# Fitting a nanobody to an Escherichia coli DUF4145 protein

How can a binder cover exposed hydrocarbon while also satisfying the charges and backbone groups around it? This largely helical site on a DUF4145 domain-containing protein from Escherichia coli poses that problem, with leucine, alanine and proline lying among acidic and basic side chains.

Target sequence: MTPPHYPEKIRAVFTELQEDVRSGRTAPRIIVGCRSVLEVALRALGYEKGNLLSRIELARQDGILTESMRNWAHRIRMEGNEAVHELEASGEQAKEFVAFLRLFLEVAFVLPERIKEQQQ

Starting nanobody (VHH): QVQLQESGGGLVQAGGSLRLSCAASGRISSLYNMGWFRQAPGTEREFVAAIRLSDGNTYYADSVKGRFTISIDKAKNTVYLQMNSLKPEDTAVYYCAAGVRLSVRVGYDYWGQGTQVTVSS

Modelled complex:
Amino acid sequence: MTPPHYPEKIRAVFTELQEDVRSGRTAPRIIVGCRSVLEVALRALGYEKGNLLSRIELARQDGILTESMRNWAHRIRMEGNEAVHELEASGEQAKEFVAFLRLFLEVAFVLPERIKEQQQ
Amino acid sequence: QVQLQESGGGLVQAGGSLRLSCAASGRISSLYNMGWFRQAPGTEREFVAAIRLSDGNTYYADSVKGRFTISIDKAKNTVYLQMNSLKPEDTAVYYCAAGVRLSVRVGYDYWGQGTQVTVSS
């Protein structure tokens, strides 16, 4: 499988997350990892100050996130916090979060580069 | 490495207009956004306006919306800020900024040295 053309830091953390899913890690571990990928991605997009809630909101205001993507990002933020507090997490939820993150990373990092290349 | 050079600042009476220019040079193909920020003494630097280079979409702080217009001449790699209906509270050093990340109101990577705009009553 050809790895996506993400910034290296994001590629490293997302690859680790995908390996955790393939190796059957527990849902809470995967969900905490999803929060980490989201935080690294937002920082790479330029949203590095403030708490995760405010960074997601600013990215939405700037049009980087659609309303749906904003809602998924907040679910990851909240569920990642809850995993430390004995929140029961499902494998289905973990898979949904990873699927969202893959789509988000493609839209945020891959698509803008393709658009710039076509404007040559 | 991107270099930004502002020009067009000065002294103007309230109600007047100025146009700021920012010429970009260097590795400008890496840029996603260019914009303007301003800072008055004793305050934090604040976002004024930005333009997304990929589609030309523009973004404005509420305090300048309807009065300021950002535009770009891609052939000259120069961004302009047309500032109309100026008020004394617009007095600040204005900075051109350019970013290699997609964030619009924050996260800019390159900055000019600034140009003073003074609006007298």

Numbering runs sequentially along each chain, without an antibody scheme. At the start, the binder's CDR3 lies along target residues Arg43 to Glu48 and reaches Asp62 and Pro112. CDR1 meets the target's Pro112, Glu113 and Lys116, and CDR2 its Gln119.

All structures and outcomes here are computed, and none was measured in a laboratory. Each step makes one mutation in the template, the best design so far.

## 1. R101L

What happens when leucine replaces Arg101 in the binder's CDR3?

Prediction: The mutation is strongly disfavored by the calculation. Arginine forms a salt bridge with target Glu48, hydrogen-bonds to the Arg43 backbone and lies against Ala44, Leu45 and Gly46. Leucine can supply neither polar interaction, which may explain why the variant has no reliable placement.

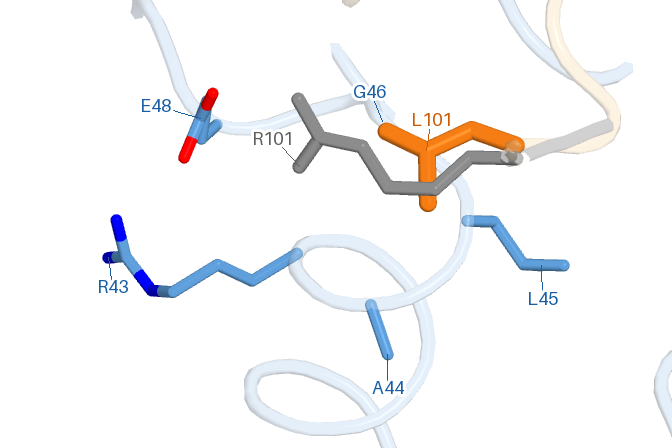
R101L overlaid on the template's pose near target Arg43 to Gly46 and Glu48, with the old side chain gray, the new one orange and target residues blue. Dashes in these pictures mark polar contacts in a single prediction; only those that persist from model to model count as bonds in the text.

## 2. Y32I

How does isoleucine fare in place of Tyr32 in CDR1?

Prediction: The modelled interaction gets much weaker. Tyrosine rests against target Pro112 and Lys116 and hydrogen-bonds to Glu113. Isoleucine has neither the flat ring nor the hydroxyl, and no convincing complex emerges.

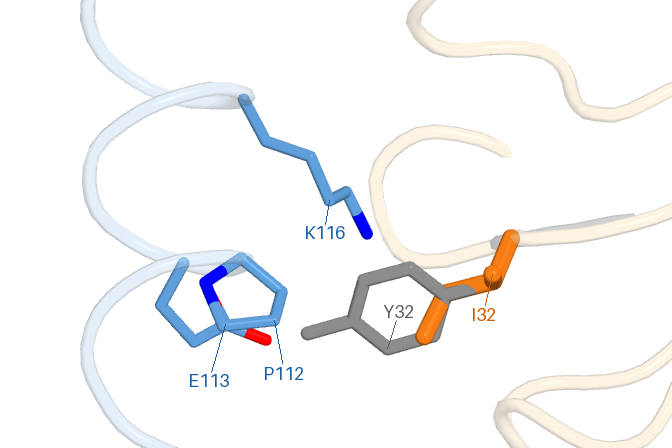
Y32I on the template's pose, beside target Pro112, Glu113 and Lys116.

## 3. R101G

What if binder Arg101 becomes glycine?

Prediction: The variant is predicted to bind more weakly. The contacts with target Arg43 to Gly46 and Glu48 disappear, and the binder adopts another pose, where Gly101 only grazes target Pro112. The penalty is smaller than leucine's, but the changed pose makes the two hard to compare.

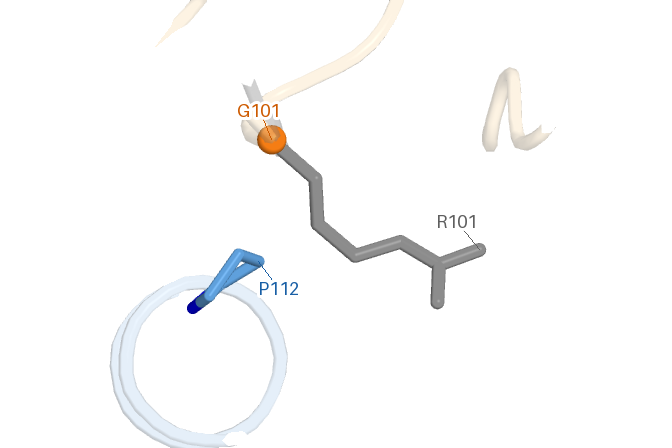
R101G near target Pro112, with the old binder superimposed on the new pose.

## 4. S103F

What does phenylalanine do in place of Ser103 in CDR3?

Prediction: The predicted effect is strongly negative. Serine nestles against target Gly46 and Tyr47, and both its backbone and its hydroxyl hydrogen-bond to the Leu45 backbone. The variant cannot be placed with confidence, probably because a ring needs more room than this close approach leaves.

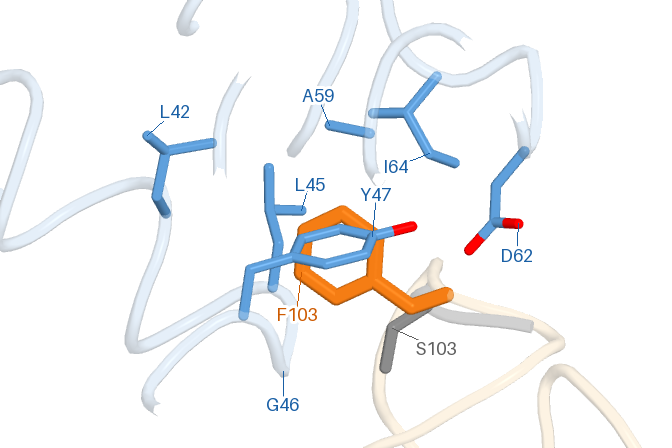
S103F on the template's pose, among target residues including Leu45, Gly46, Tyr47 and Ile64.

## 5. R101A

How does the design respond to alanine at binder position 101?

Prediction: Much weaker binding is expected, with no dependable pose. A methyl group cannot reproduce arginine's reach to target Glu48 or the Arg43 backbone. Since small and larger replacements both lose, the likely cause is the absence of arginine's contacts.

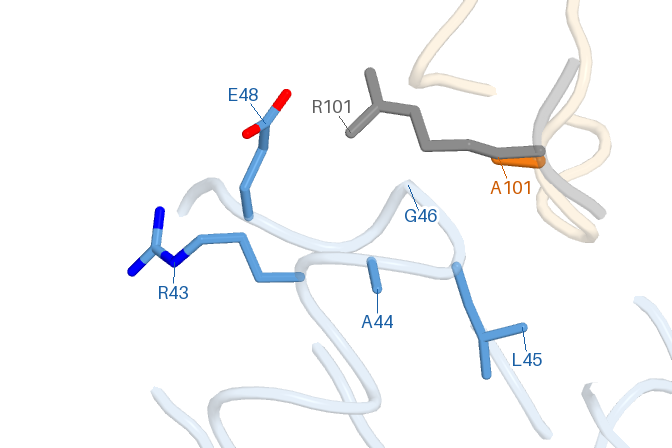
R101A on the template's pose, facing target Arg43 to Gly46 and Glu48.

## 6. L102R

What follows when Leu102 in CDR3 becomes arginine?

Prediction: The calculation heavily disfavors it and settles on no clear pose. Leucine sits among target Leu45, Ala108 and Pro112, with a main-chain hydrogen bond to Leu45. Arginine would presumably bury a charge among nonpolar groups that cannot replace the water it sheds.

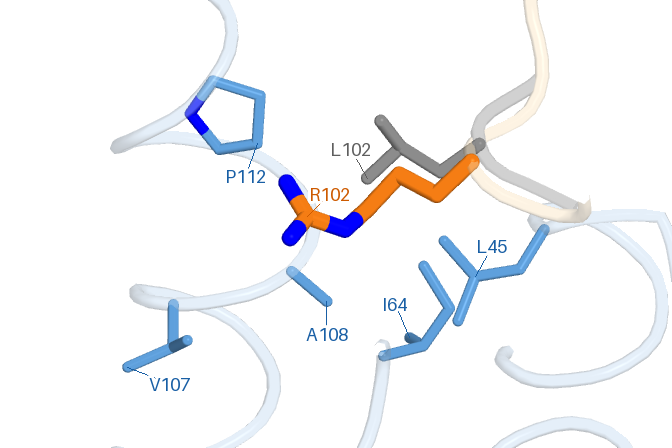
L102R on the template's pose, with target Leu45, Ile64, Val107, Ala108 and Pro112.

## 7. Y32L

What is the effect of leucine in place of binder Tyr32?

Prediction: This variant is predicted to bind far more weakly, and its placement is uncertain. Leucine branches differently from isoleucine but likewise offers target Glu113 no side-chain hydrogen bond. Hydrophobicity alone seems insufficient beside Pro112 and Lys116.

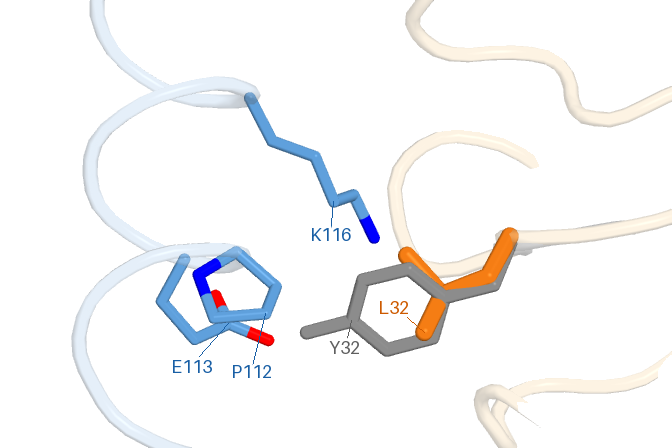
Y32L on the template's pose, next to target Pro112, Glu113 and Lys116.

## 8. Y59E

What happens when glutamate replaces Tyr59 in CDR2?

Prediction: The modelled interaction weakens sharply. Tyrosine only brushes target Asp62, yet the variant has no trustworthy pose, a loss that so light a contact does not explain. Repulsion between the two carboxylates is one possibility, and lost support for the binder's own loops is another.

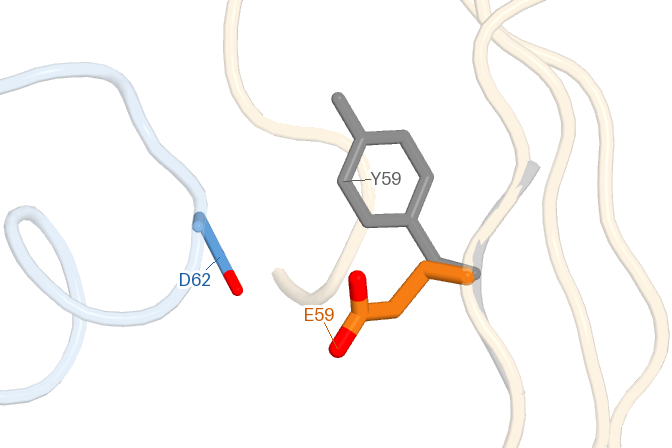
Y59E on the template's pose, near target Asp62.

## 9. L102H

How does histidine fare at binder position 102?

Prediction: The predicted effect is large and negative. Histidine puts polar ring nitrogens where leucine meets target Leu45, Ala108 and Pro112, and no reliable arrangement is found. As with arginine, the likely mismatch is polarity on an oily patch.

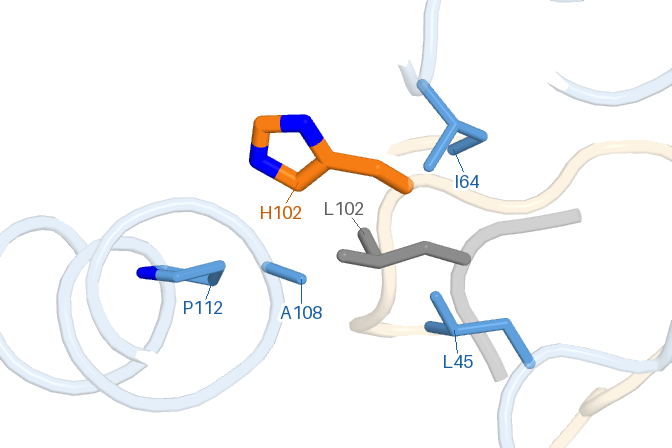
L102H with target Leu45, Ile64, Ala108 and Pro112.

## 10. S103A

What if binder Ser103 becomes alanine?

Prediction: The mutation is favored by the calculation and joins the template. Alanine gives up the hydroxyl's hydrogen bond but keeps the main-chain bond to target Leu45 and the packing against Gly46 and Tyr47. Burying a hydroxyl means stripping away its water, and serine's bond may not have repaid that cost.

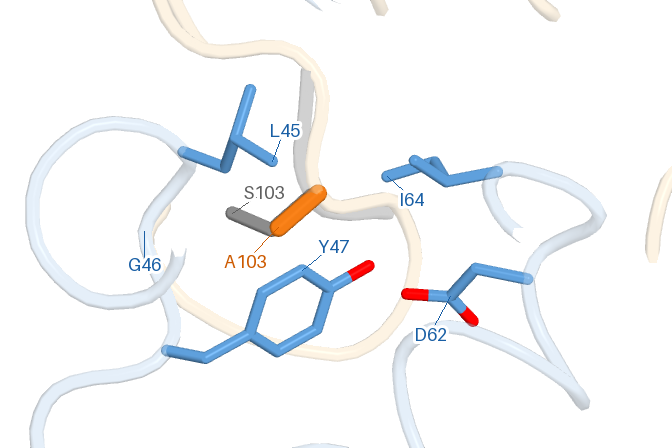
S103A with target Leu45, Gly46, Tyr47, Asp62 and Ile64.

## 11. S30D

What does aspartate do in place of Ser30 in CDR1?

Prediction: The design is predicted to bind more tightly, so the template now carries Asp30 as well as Ala103. Both serine and aspartate hydrogen-bond through their backbone to target Lys116, leaving the gain unexplained by contacts. Longer-range attraction to the lysine is plausible, although no salt bridge appears.

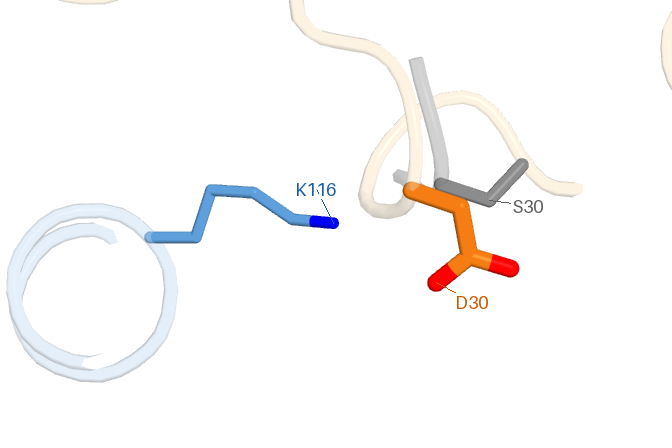
S30D beside target Lys116.

## 12. D30W

What comes of changing binder Asp30 to tryptophan?

Prediction: The modelled interaction gets far weaker, and Asp30 stays. The backbone bond to target Lys116 persists, the ring gains contact with target Met1 and Pro3, and binder Arg52 adds a hydrogen bond to the target's Asp62 backbone. Extra contacts need not help: touching a possibly mobile chain end may be poor compensation for losing the negative charge.

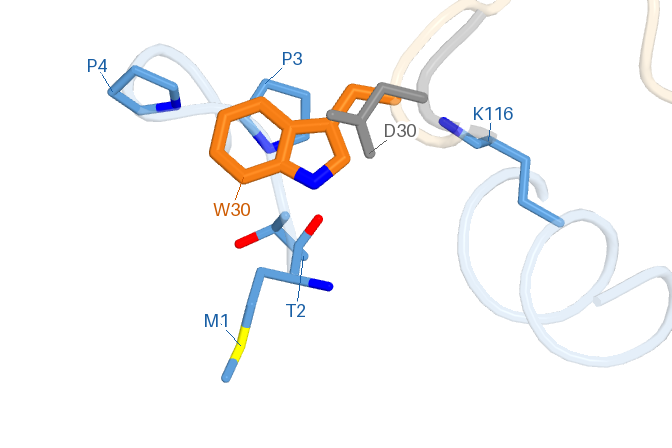
D30W with target Met1 to Pro4 and Lys116.

## 13. L102Y

How does the design respond to tyrosine at binder position 102?

Prediction: It is strongly disfavored by the calculation. In the current template, leucine touches target Leu45, Ile64 and Pro112. Tyrosine keeps the last two and the main-chain bond but loses the packing against Leu45, while binder Val106 parts from target Leu58. The larger ring probably disturbs how CDR3 seats.

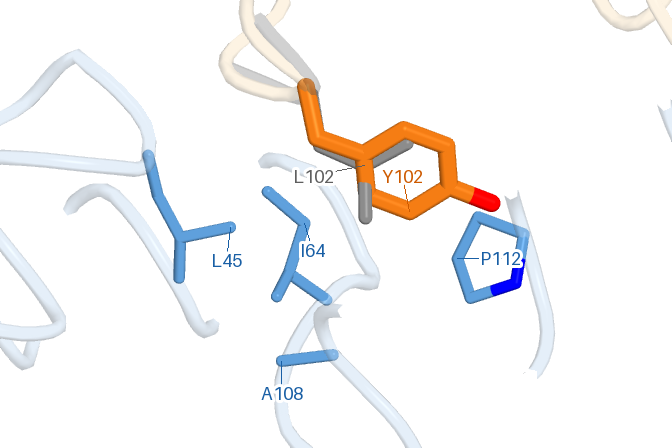
L102Y among target Leu45, Ile64, Ala108 and Pro112.

## 14. R101K

What happens when lysine replaces binder Arg101?

Prediction: Binding is predicted to be much weaker, with no well-defined pose. Lysine preserves the charge but lacks the broad guanidinium group, whose several donors probably let arginine engage target Glu48 and the Arg43 backbone together. Charge alone appears insufficient.

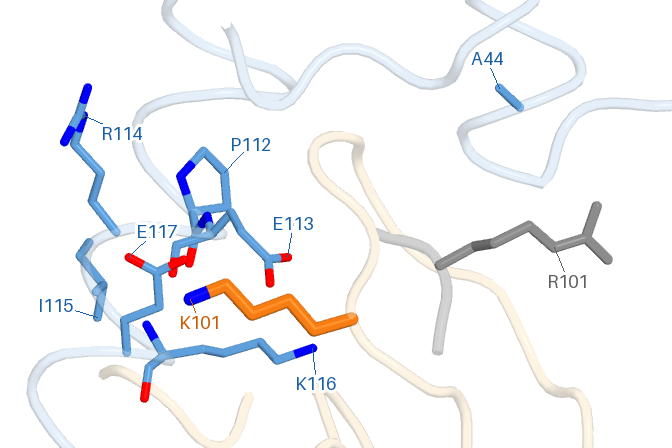
R101K on the template's pose, with target Ala44 and Pro112 to Glu117.

## 15. A103M

What is the effect of methionine in place of binder Ala103?

Prediction: The predicted effect is severely negative. Alanine fits against target Gly46 and Tyr47 while bonding to the Leu45 backbone, whereas the methionine variant finds no secure placement. A flexible chain and a rigid ring both lose here, suggesting a limit on size.

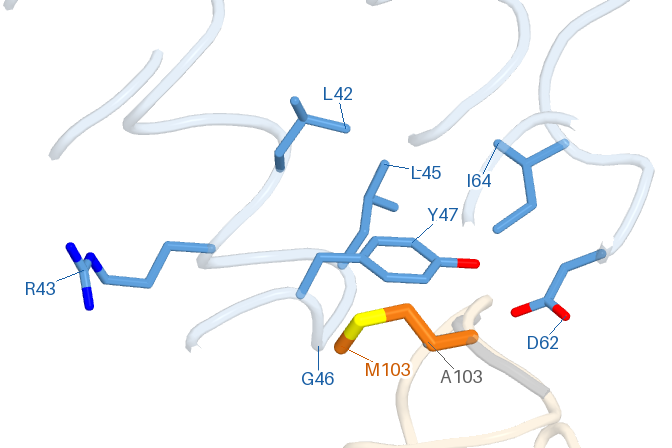
A103M on the template's pose, among target residues including Leu45, Gly46, Tyr47 and Asp62.

## The resulting design and what the target wants

The best design carries S103A and S30D. The calculation favors it greatly over the start, though its predicted interface is only moderately confident.

Final sequence: QVQLQESGGGLVQAGGSLRLSCAASGRISDLYNMGWFRQAPGTEREFVAAIRLSDGNTYYADSVKGRFTISIDKAKNTVYLQMNSLKPEDTAVYYCAAGVRLAVRVGYDYWGQGTQVTVSS

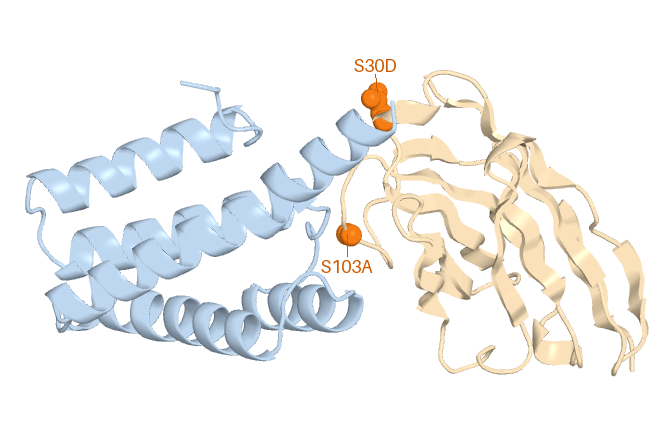
The final complex, with the target pale blue, the binder pale orange and the S30D and S103A side chains as orange spheres.

The predictions favor a CDR3 that runs close against the target backbone at Leu45. Binder position 101 does best with arginine, reaching target Glu48 and the Arg43 backbone. Position 102 prefers leucine on the nonpolar patch, and 103 a small side chain, with alanine ahead of serine. Binder Val104 and Arg105 engage target Asp62, Val106 covers Tyr47 and Leu58, and Ser54 bonds to Gln119, but none of these four was varied.

In CDR1, the predictions favor tyrosine at 32, combining packing with a hydrogen bond to target Glu113, and aspartate at 30, near target Lys116. They argue against replacing binder Arg101, even with lysine, and against polar or aromatic groups at 102, bulk at 103, aliphatic residues at 32, tryptophan at 30 and glutamate at 59.